# Side-chain replacements in a minibinder against a Nostoc HEAT repeat protein

The target, a PBS lyase HEAT domain protein repeat-containing protein from Nostoc, possibly represented by a single domain: MHDWQYFFNHDRSDLNQGIYRIFEPEWKAEIVHWFSQKDVAKEQKEDFIQALIDCDDGCGDFYRYRAYFLAAEALSQFPECSLGDAIVEQLLKWSYAYFRQDKRDWQILPKPLVKTARKTLELTDRKRVIAAFVHLVHTTESRSILRVAAEKLGTLDPGNKSAIKVLFFGL

The starting 65-residue minibinder: MSEVLRRLKSLKREILALDFIVEDEDLPSEVRERLRAILIRMGVQVKAAIEEAEAADAAEEEEQQ

Computed backbone of the complex, before any changes:
Amino acid sequence: MHDWQYFFNHDRSDLNQGIYRIFEPEWKAEIVHWFSQKDVAKEQKEDFIQALIDCDDGCGDFYRYRAYFLAAEALSQFPECSLGDAIVEQLLKWSYAYFRQDKRDWQILPKPLVKTARKTLELTDRKRVIAAFVHLVHTTESRSILRVAAEKLGTLDPGNKSAIKVLFFGL
Amino acid sequence: MSEVLRRLKSLKREILALDFIVEDEDLPSEVRERLRAILIRMGVQVKAAIEEAEAADAAEEEEQQ
């Protein structure tokens, strides 16, 4: 098996290299499986996740978001990741919290990127996703986001009290 | 300069959207590869333009001291 640093030896200054190796189709399943292996040290898994979420692709974020999505998928096989809550929370923000008042850095994301973020929520650590939706339901000031989040939460976690309060009691 | 920066960031978002569309669409491999190469080059140029505009805005703010 390749050392994970292999995937970051892409020469970012050479625009003719084409696709970063990490996003070639044959590698995704092997990478996600690697995170499930018990003989791989936790520190190595943590370092790879950190490199994915900090990816600076040199080409206008073409691979930055994809690397982040790959890190989120890896959480399904590596739920003990120390960055897991932060990753899922960021993914939720890209999926449902288009404009936040708390930072000027928040911009409307392109619809295809939002779609991919929402698909990635179905592939990441399910327990963390449920917890993140519960938090979003309790903290959002947007009624449209609240309704969508509560509906999604009710589907992901049938009988969830936070979802029931919103959907059936108008809270 | 603020309007230029705003428009460049909007352009970056559209290029990024196209990147995701090209990946998801059922395109011939050769066409997908050529489009991705073009979009990557556009992304690099727009990133450079954004950095230039940000530097110009920062210089203006310092001169207003």

Two binder helices formed the initial interface. The first lay across the target's Phe62, Tyr65, Arg66 and Phe69 and reached a nonpolar stretch from Ile108 to Leu113. The second met the target around Cys59, Gly60, Phe62 and Tyr63. All structures were modelled, so every effect on binding described here is a prediction rather than a measurement. Each design was made from, and compared with, the best binder so far, called the template.

## 1. Ile15 to Met and Val44 to Trp

The binder's Ile15, against target Phe62, was changed to Met, and Val44, against target Leu15 and Cys59, to Trp. Predicted affinity was essentially unchanged, and the template was retained. Met15 still met Phe62, while Trp44 touched the target's Leu15 but not Cys59. Extra nonpolar bulk apparently offered no net advantage.

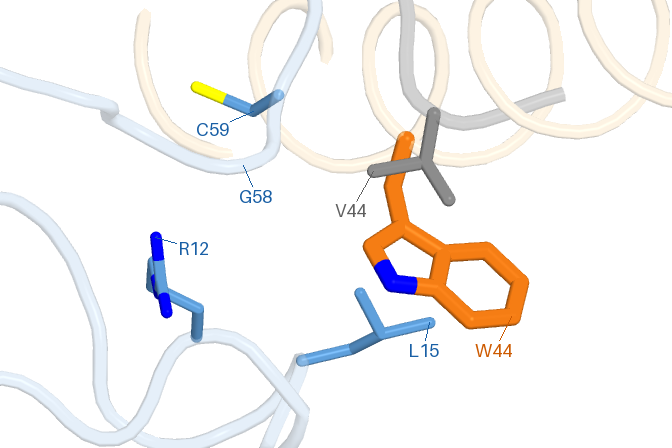
Val44 to Trp near target Leu15 and Cys59, with the old side chain gray, the new one orange and target residues blue. Only one of the repeated predictions is pictured each time, with dashes for its possible hydrogen bonds; some don't hold up in repeat predictions, and the text doesn't count them.

## 2. Leu39 to Tyr and Lys47 to Leu

In the second helix, Leu39 rested on target Phe62, and Lys47 on target Gly58 and Gly60. With Tyr and Leu in their respective places, the design scored below the template and was discarded. No reliable binding arrangement emerged, so contacts could not explain the loss. Crowding by the larger Tyr39 was only a possibility.

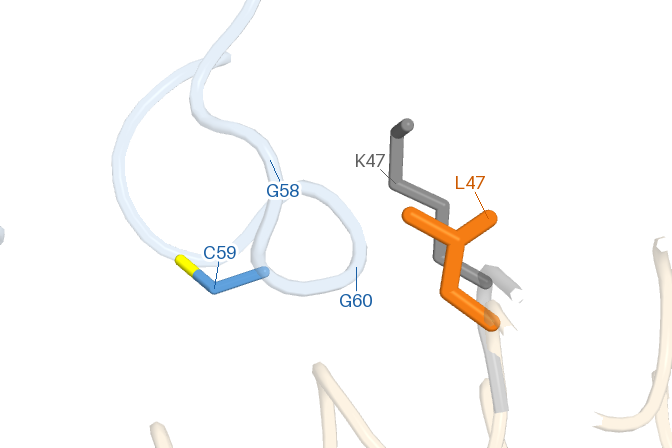
Lys47 to Leu beside target Gly58, Cys59 and Gly60.

## 3. Arg13 to Leu and Leu16 to Ile

Arg13, which touched target Ile108, became Leu, while Leu16, which lay on target Tyr65 and Leu113, became Ile. The modelled interaction got much stronger, and this design became the template.

Leu13 settled against the target's Tyr65, Leu109 and Pro110, and Ile16 kept both its partners. The binder's Glu14 also reached target Pro110, and Ala17 reached target Leu113. Leucine plausibly suited this hydrophobic patch better than a charged arginine, although the two replacements were not tested separately.

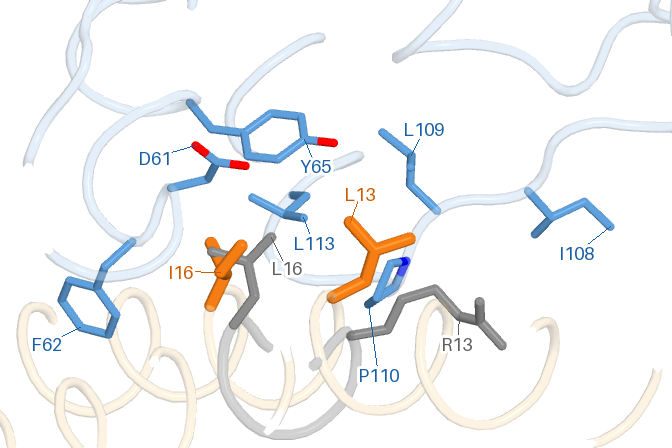
Arg13 to Leu and Leu16 to Ile among target Tyr65, Ile108, Leu109, Pro110 and Leu113.

## 4. Glu23 to Gly and Arg36 to Tyr

The binder's Glu23, in contact with target Arg66, was replaced by Gly. Arg36, which lay on target Phe62 near the like charge of Arg66, was replaced by Tyr. The result was a poorer predicted binder and was dropped.

Tyr36 hydrogen-bonded to Arg66, but Gly23 had no stable contact, and the backbone of binder Asp19 lost its hydrogen bond to Arg66. Trading an acid for helix-weakening glycine may have outweighed any relief of charge repulsion.

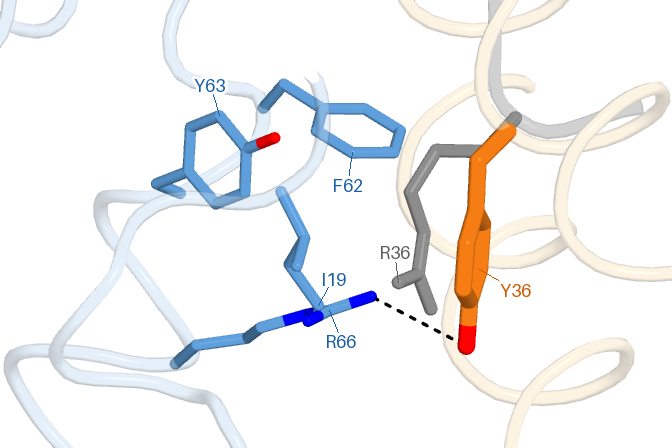
Arg36 to Tyr near target Phe62, Tyr63 and Arg66.

## 5. Asp24 to Glu

The binder's Asp24, which only grazed target Lys115, was lengthened to Glu. The design scored level with the template, which stayed in place. Glu24 did form a salt bridge with Lys115, but ion pairs at an interface's edge compete with water, which could explain the lack of benefit.

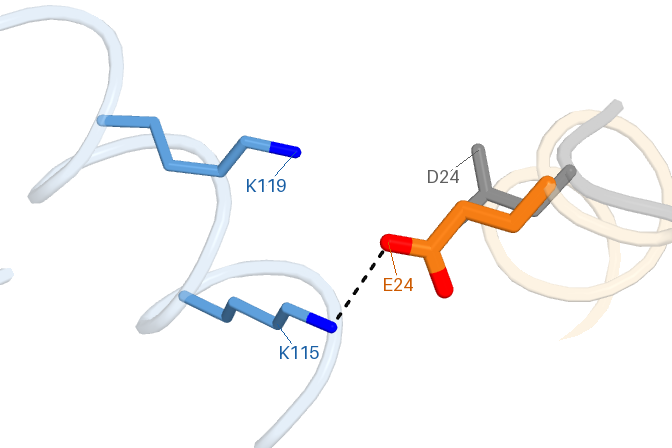
Asp24 to Glu beside target Lys115 and Lys119.

## 6. Ala17 to Ser and Arg36 to Gly

Ala17, nestled against the target's Pro110, Pro112 and Leu113, was changed to Ser, and Arg36, beside target Phe62 and Arg66, to Gly. Predicted affinity was lower, and neither replacement was kept.

Ser17 had the same neighbours, whereas Gly36 hardly reached Phe62, and the backbone bond from binder Asp19 to Arg66 disappeared. The cost could have come from a hydroxyl in nonpolar surroundings, from a glycine within the helix, or from both.

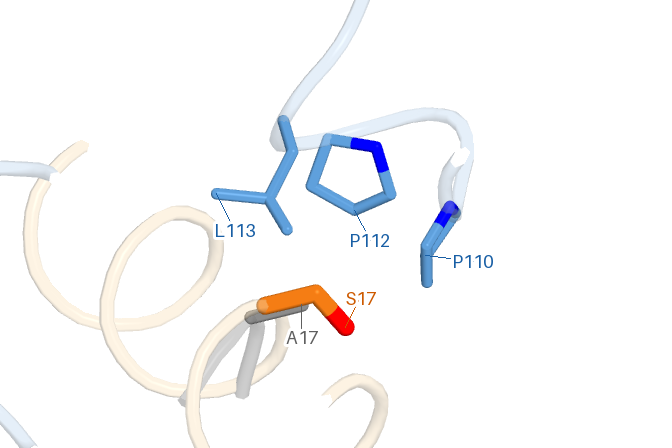
Ala17 to Ser against target Pro110, Pro112 and Leu113.

## 7. Val44 to Lys

Val44, then touching target Cys59, was replaced by Lys. The design was predicted to bind about as well as before, so the template stood. Lys44 preserved the contact. Together with the tolerated Trp in design 1, this suggested a partly exposed position with little preference for size or charge.

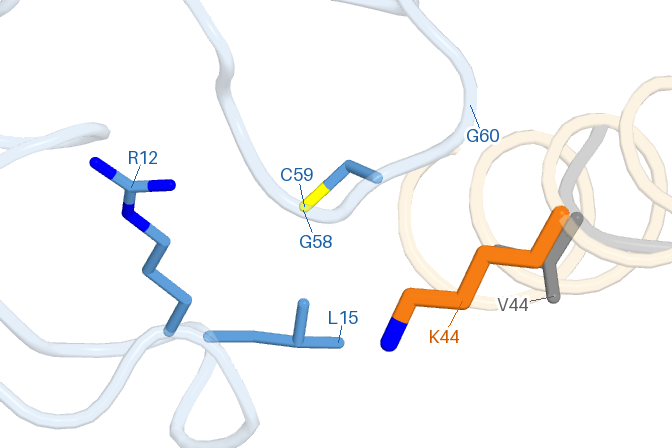
Val44 to Lys near target Arg12, Leu15 and Cys59.

## 8. Asp19 to Glu

The binder's Asp19 lay on target Phe62 and held target Arg66 through a salt bridge and a backbone hydrogen bond. Extending it to Glu left the modelled interaction much as it was, and Asp was retained. Glu19 kept the Phe62 contact but made neither bond to Arg66. A nearby negative charge may have sufficed without that exact geometry.

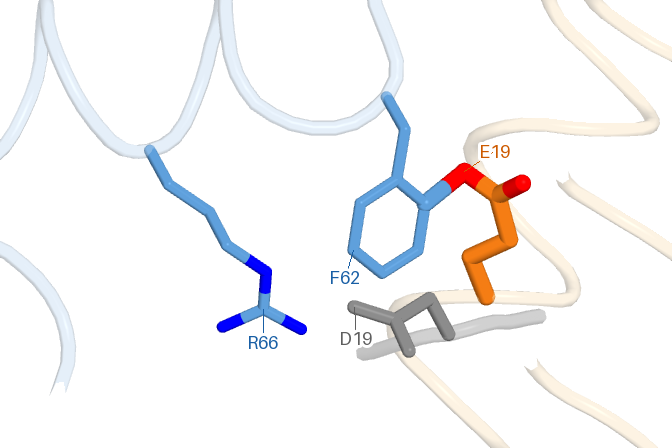
Asp19 to Glu beside target Phe62 and Arg66.

## 9. Phe20 to Gln

Phe20, surrounded by the target's Tyr65, Arg66, Phe69, Leu113 and Thr116, was exchanged for Gln. This design was predicted to bind worse and was set aside.

Gln20 touched target Pro112 and hydrogen-bonded to Thr116, but lost the ring's other partners. A polar bond apparently could not compensate for the broad surface that an aromatic side chain buried in this pocket.

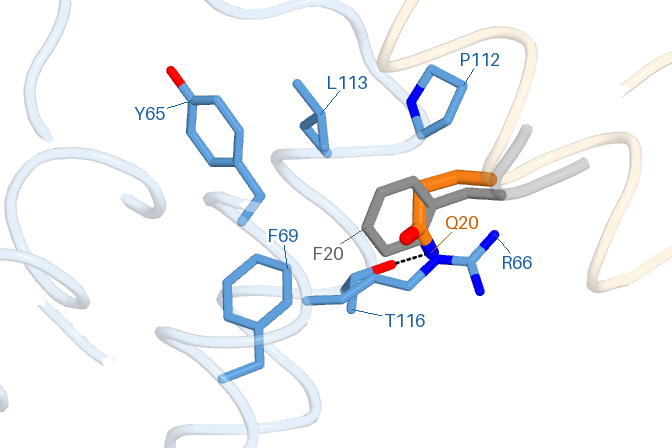
Phe20 to Gln among target Tyr65, Arg66, Phe69, Pro112, Leu113 and Thr116.

## 10. Ile21 to Tyr and Arg36 to Leu

Ile21, on target Pro112, became Tyr, and Arg36, by target Phe62 and Arg66, became Leu. Predicted affinity scarcely moved, and the template was unchanged.

Tyr21 stayed on Pro112, while Leu36 only brushed Phe62. The binder's Glu23 gained a salt bridge to Arg66 as Asp19 lost its backbone bond there. Small gains and losses may have cancelled, and arginine seemed dispensable at position 36 in this combination.

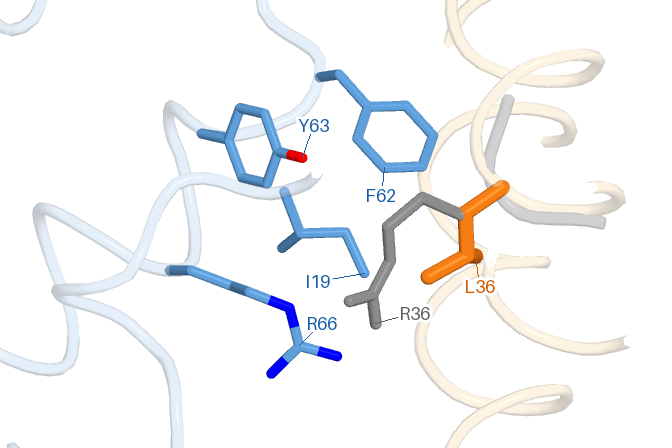
Arg36 to Leu near target Phe62, Tyr63 and Arg66.

## 11. Lys12 to Phe

The binder's Lys12, which formed a salt bridge with target Asp61, was replaced by Phe. The design scored above the template and took its place.

Phe12 made only glancing contact with the target's Gly60, Asp61 and Phe62, while binder Glu23 gained a salt bridge to target Arg66. These contacts did not readily explain the improvement, though the ring may have subtly altered how the helix sat.

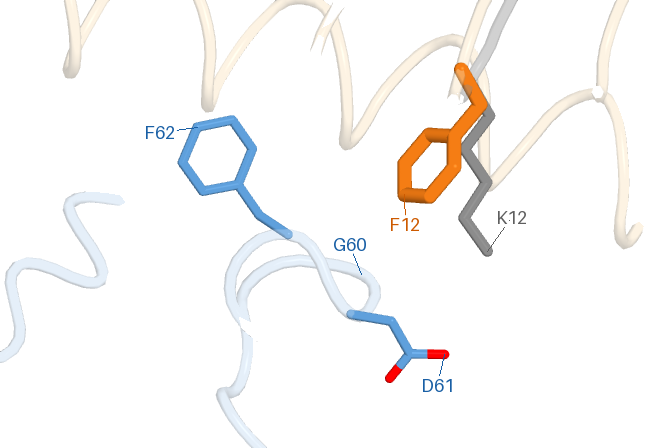
Lys12 to Phe beside target Gly60, Asp61 and Phe62.

## 12. Asp19 to Leu

The binder's Asp19, still on target Phe62 and bonded to target Arg66, was changed to Leu. The modelled interaction got far weaker, and the replacement was rejected.

Leu19 touched Phe62 but formed no bond with Arg66, and binder Leu39 lost its Phe62 contact. Since Glu had been tolerated without those bonds, the likelier cause was the removal of negative charge beside the arginine.

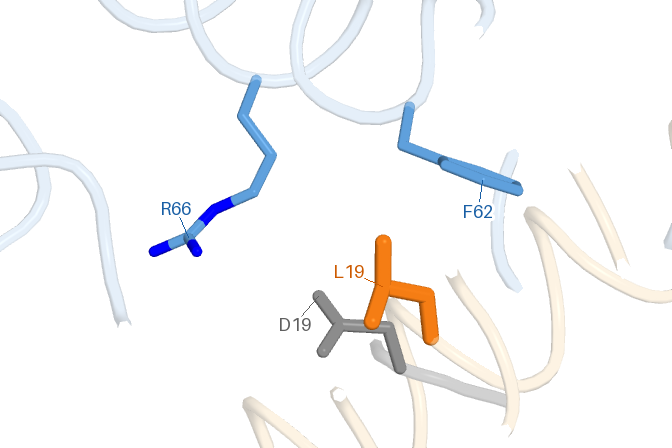
Asp19 to Leu next to target Phe62 and Arg66.

## 13. Asp19 to Glu and Arg36 to Asn

Two binder residues near target Arg66 were altered: its salt-bridge partner Asp19 to Glu, and the like-charged Arg36 to Asn. The design scored below the template and was not carried forward.

Glu19 formed a salt bridge with Arg66 this time, but binder Glu23 lost its own, and Asn36 just skimmed target Ile19. Glu19 alone had been neutral on an earlier template, so suspicion fell on Asn36, a weak helix former, or on the combination.

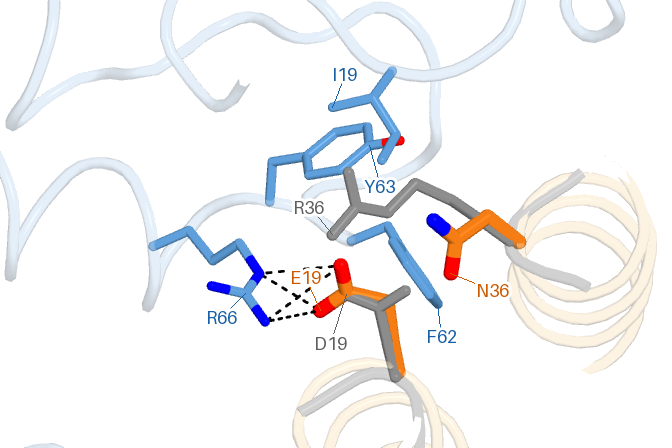
Asp19 to Glu and Arg36 to Asn around target Ile19, Phe62 and Arg66.

## 14. Ile40 to Val and Lys47 to Leu

Ile40, against the target's Cys59, Phe62 and Tyr63, was shortened to Val. Lys47, touching target Gly60 and paired with target Asp61, became Leu. Predicted binding was about equal, so the template remained.

Val40 kept all of those partners, and Leu47 stayed on Gly60 without the salt bridge. Binder Arg32 newly paired with target Glu26, perhaps offsetting that loss. The tolerance of Leu47 pointed tentatively to Tyr39 as the difficulty in design 2.

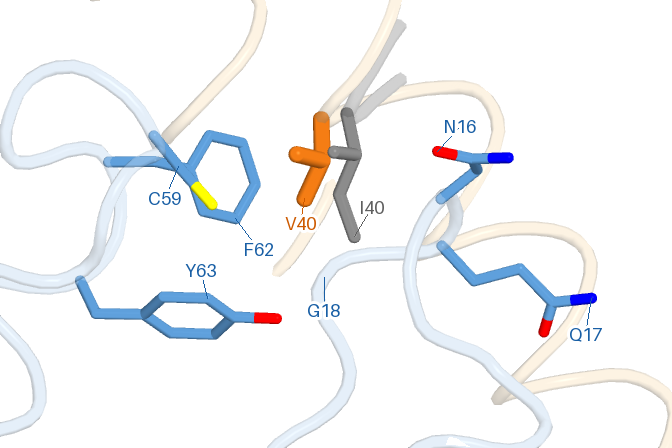
Ile40 to Val against target Cys59, Phe62 and Tyr63.

## 15. Arg6 to Lys and Leu39 to Lys

Lysine replaced both Arg6, which had no lasting contact with the target, and Leu39, which lay on target Phe62. Predicted affinity came out lower, and the design was abandoned.

Lys6 remained out of contact and Lys39 still met Phe62, but the binder shifted, separating its Glu23 from target Arg66 and its Ile40 from target Cys59. A charge at the hydrophobic position 39 seemed the more probable cause.

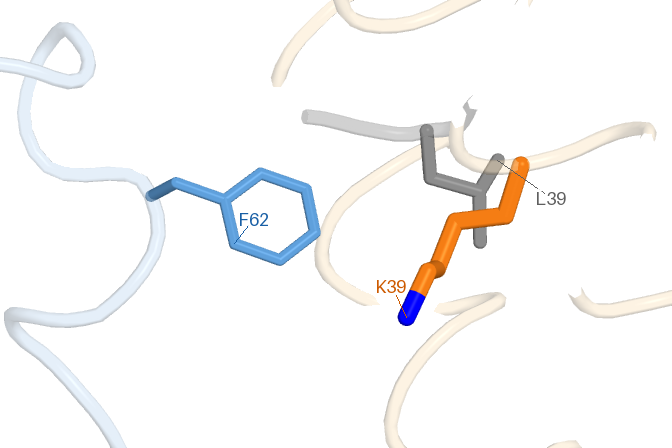
Leu39 to Lys beside target Phe62.

## 16. Met1 to Glu and Glu33 to Arg

Met1, which made no consistent target contact, became Glu, and the binder's Glu33, close to the like-charged target Glu24, became Arg. This was a better predicted binder and was adopted as the template.

Arg33 lay against target Ile19 and formed salt bridges with target Glu24 and Glu26. Binder Arg32 also engaged target Pro25 and Glu26, and Arg36 hydrogen-bonded to the backbone of target Phe23. Glu1 touched nothing steadily, so turning repulsion into attraction at position 33 was the likelier explanation, although it was not tested alone.

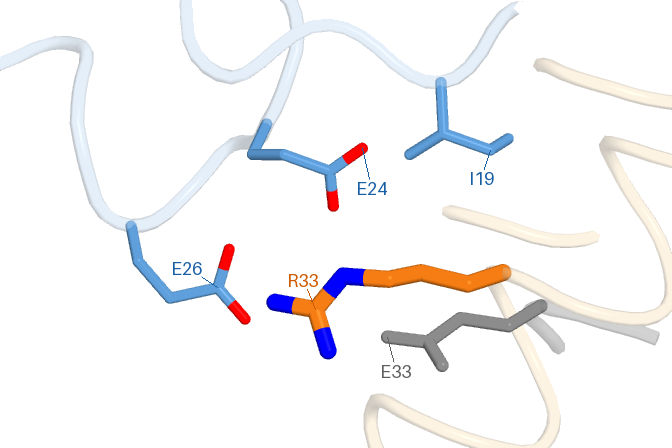
Glu33 to Arg near target Ile19, Glu24 and Glu26.

## 17. Ile16 to Leu and Ile40 to Tyr

Ile16, on the target's Phe62, Tyr65 and Leu113, was returned to Leu. Ile40, on the target's Gly18, Cys59, Phe62 and Tyr63, was enlarged to Tyr. The design was predicted to bind far worse and was discarded.

Tyr40 hydrogen-bonded to the backbone of target Asp57 but left Gly18 and Cys59. Leu16 lost Leu113, and binder Leu13 parted from target Tyr65 and Leu109. The large ring may have displaced the binder, or the shape of Ile16 may have mattered for seating the first helix.

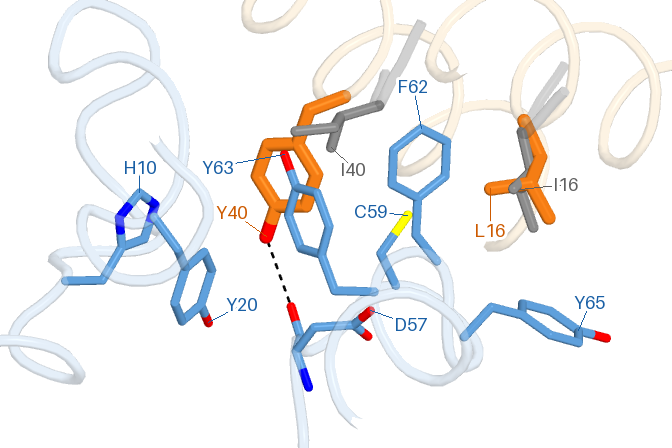
Ile16 to Leu and Ile40 to Tyr among target Asp57, Cys59, Phe62, Tyr63 and Tyr65.

## The resulting binder and the target's preferences

The best sequence overall was that of design 16: ESEVLRRLKSLFLEIIALDFIVEDEDLPSEVRRRLRAILIRMGVQVKAAIEEAEAADAAEEEEQQ

It carried Met1 to Glu, Lys12 to Phe, Arg13 to Leu, Leu16 to Ile and Glu33 to Arg. Its interface was modelled with confidence, and its predicted affinity was far higher than that of the starting binder.

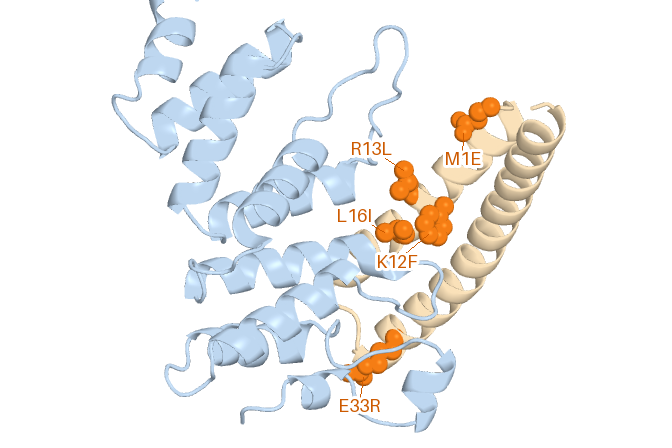
The whole final complex, with the target pale blue, the binder pale orange and side chains differing from the start as orange spheres.

The predictions favored a hydrophobic first-helix face, with Leu13, Ile16, a small Ala17 and an aromatic Phe20 covering the target from Tyr65 and Phe69 to Leu109, Pro110 and Leu113. Phe was preferred to Lys at binder position 12, for unclear reasons. On the second helix they favored Leu39 and a compact Ile or Val at position 40, against target Phe62.

Charge appeared to matter in two places: an acid at binder position 19, supported by Glu23, facing target Arg66, and Arg33, flanked by Arg32 and Arg36, facing target Glu24 and Glu26. Binder positions 15, 21, 24, 44 and 47 accepted substitutes without predicted gain.

The models argued most directly against removing the acid at position 19 or making position 20 polar. Less certainly, because they came in paired replacements, they disfavored Tyr at 39 or 40, Lys at 39, Ser at 17, glycine within the helices, and Asn or Tyr at 36.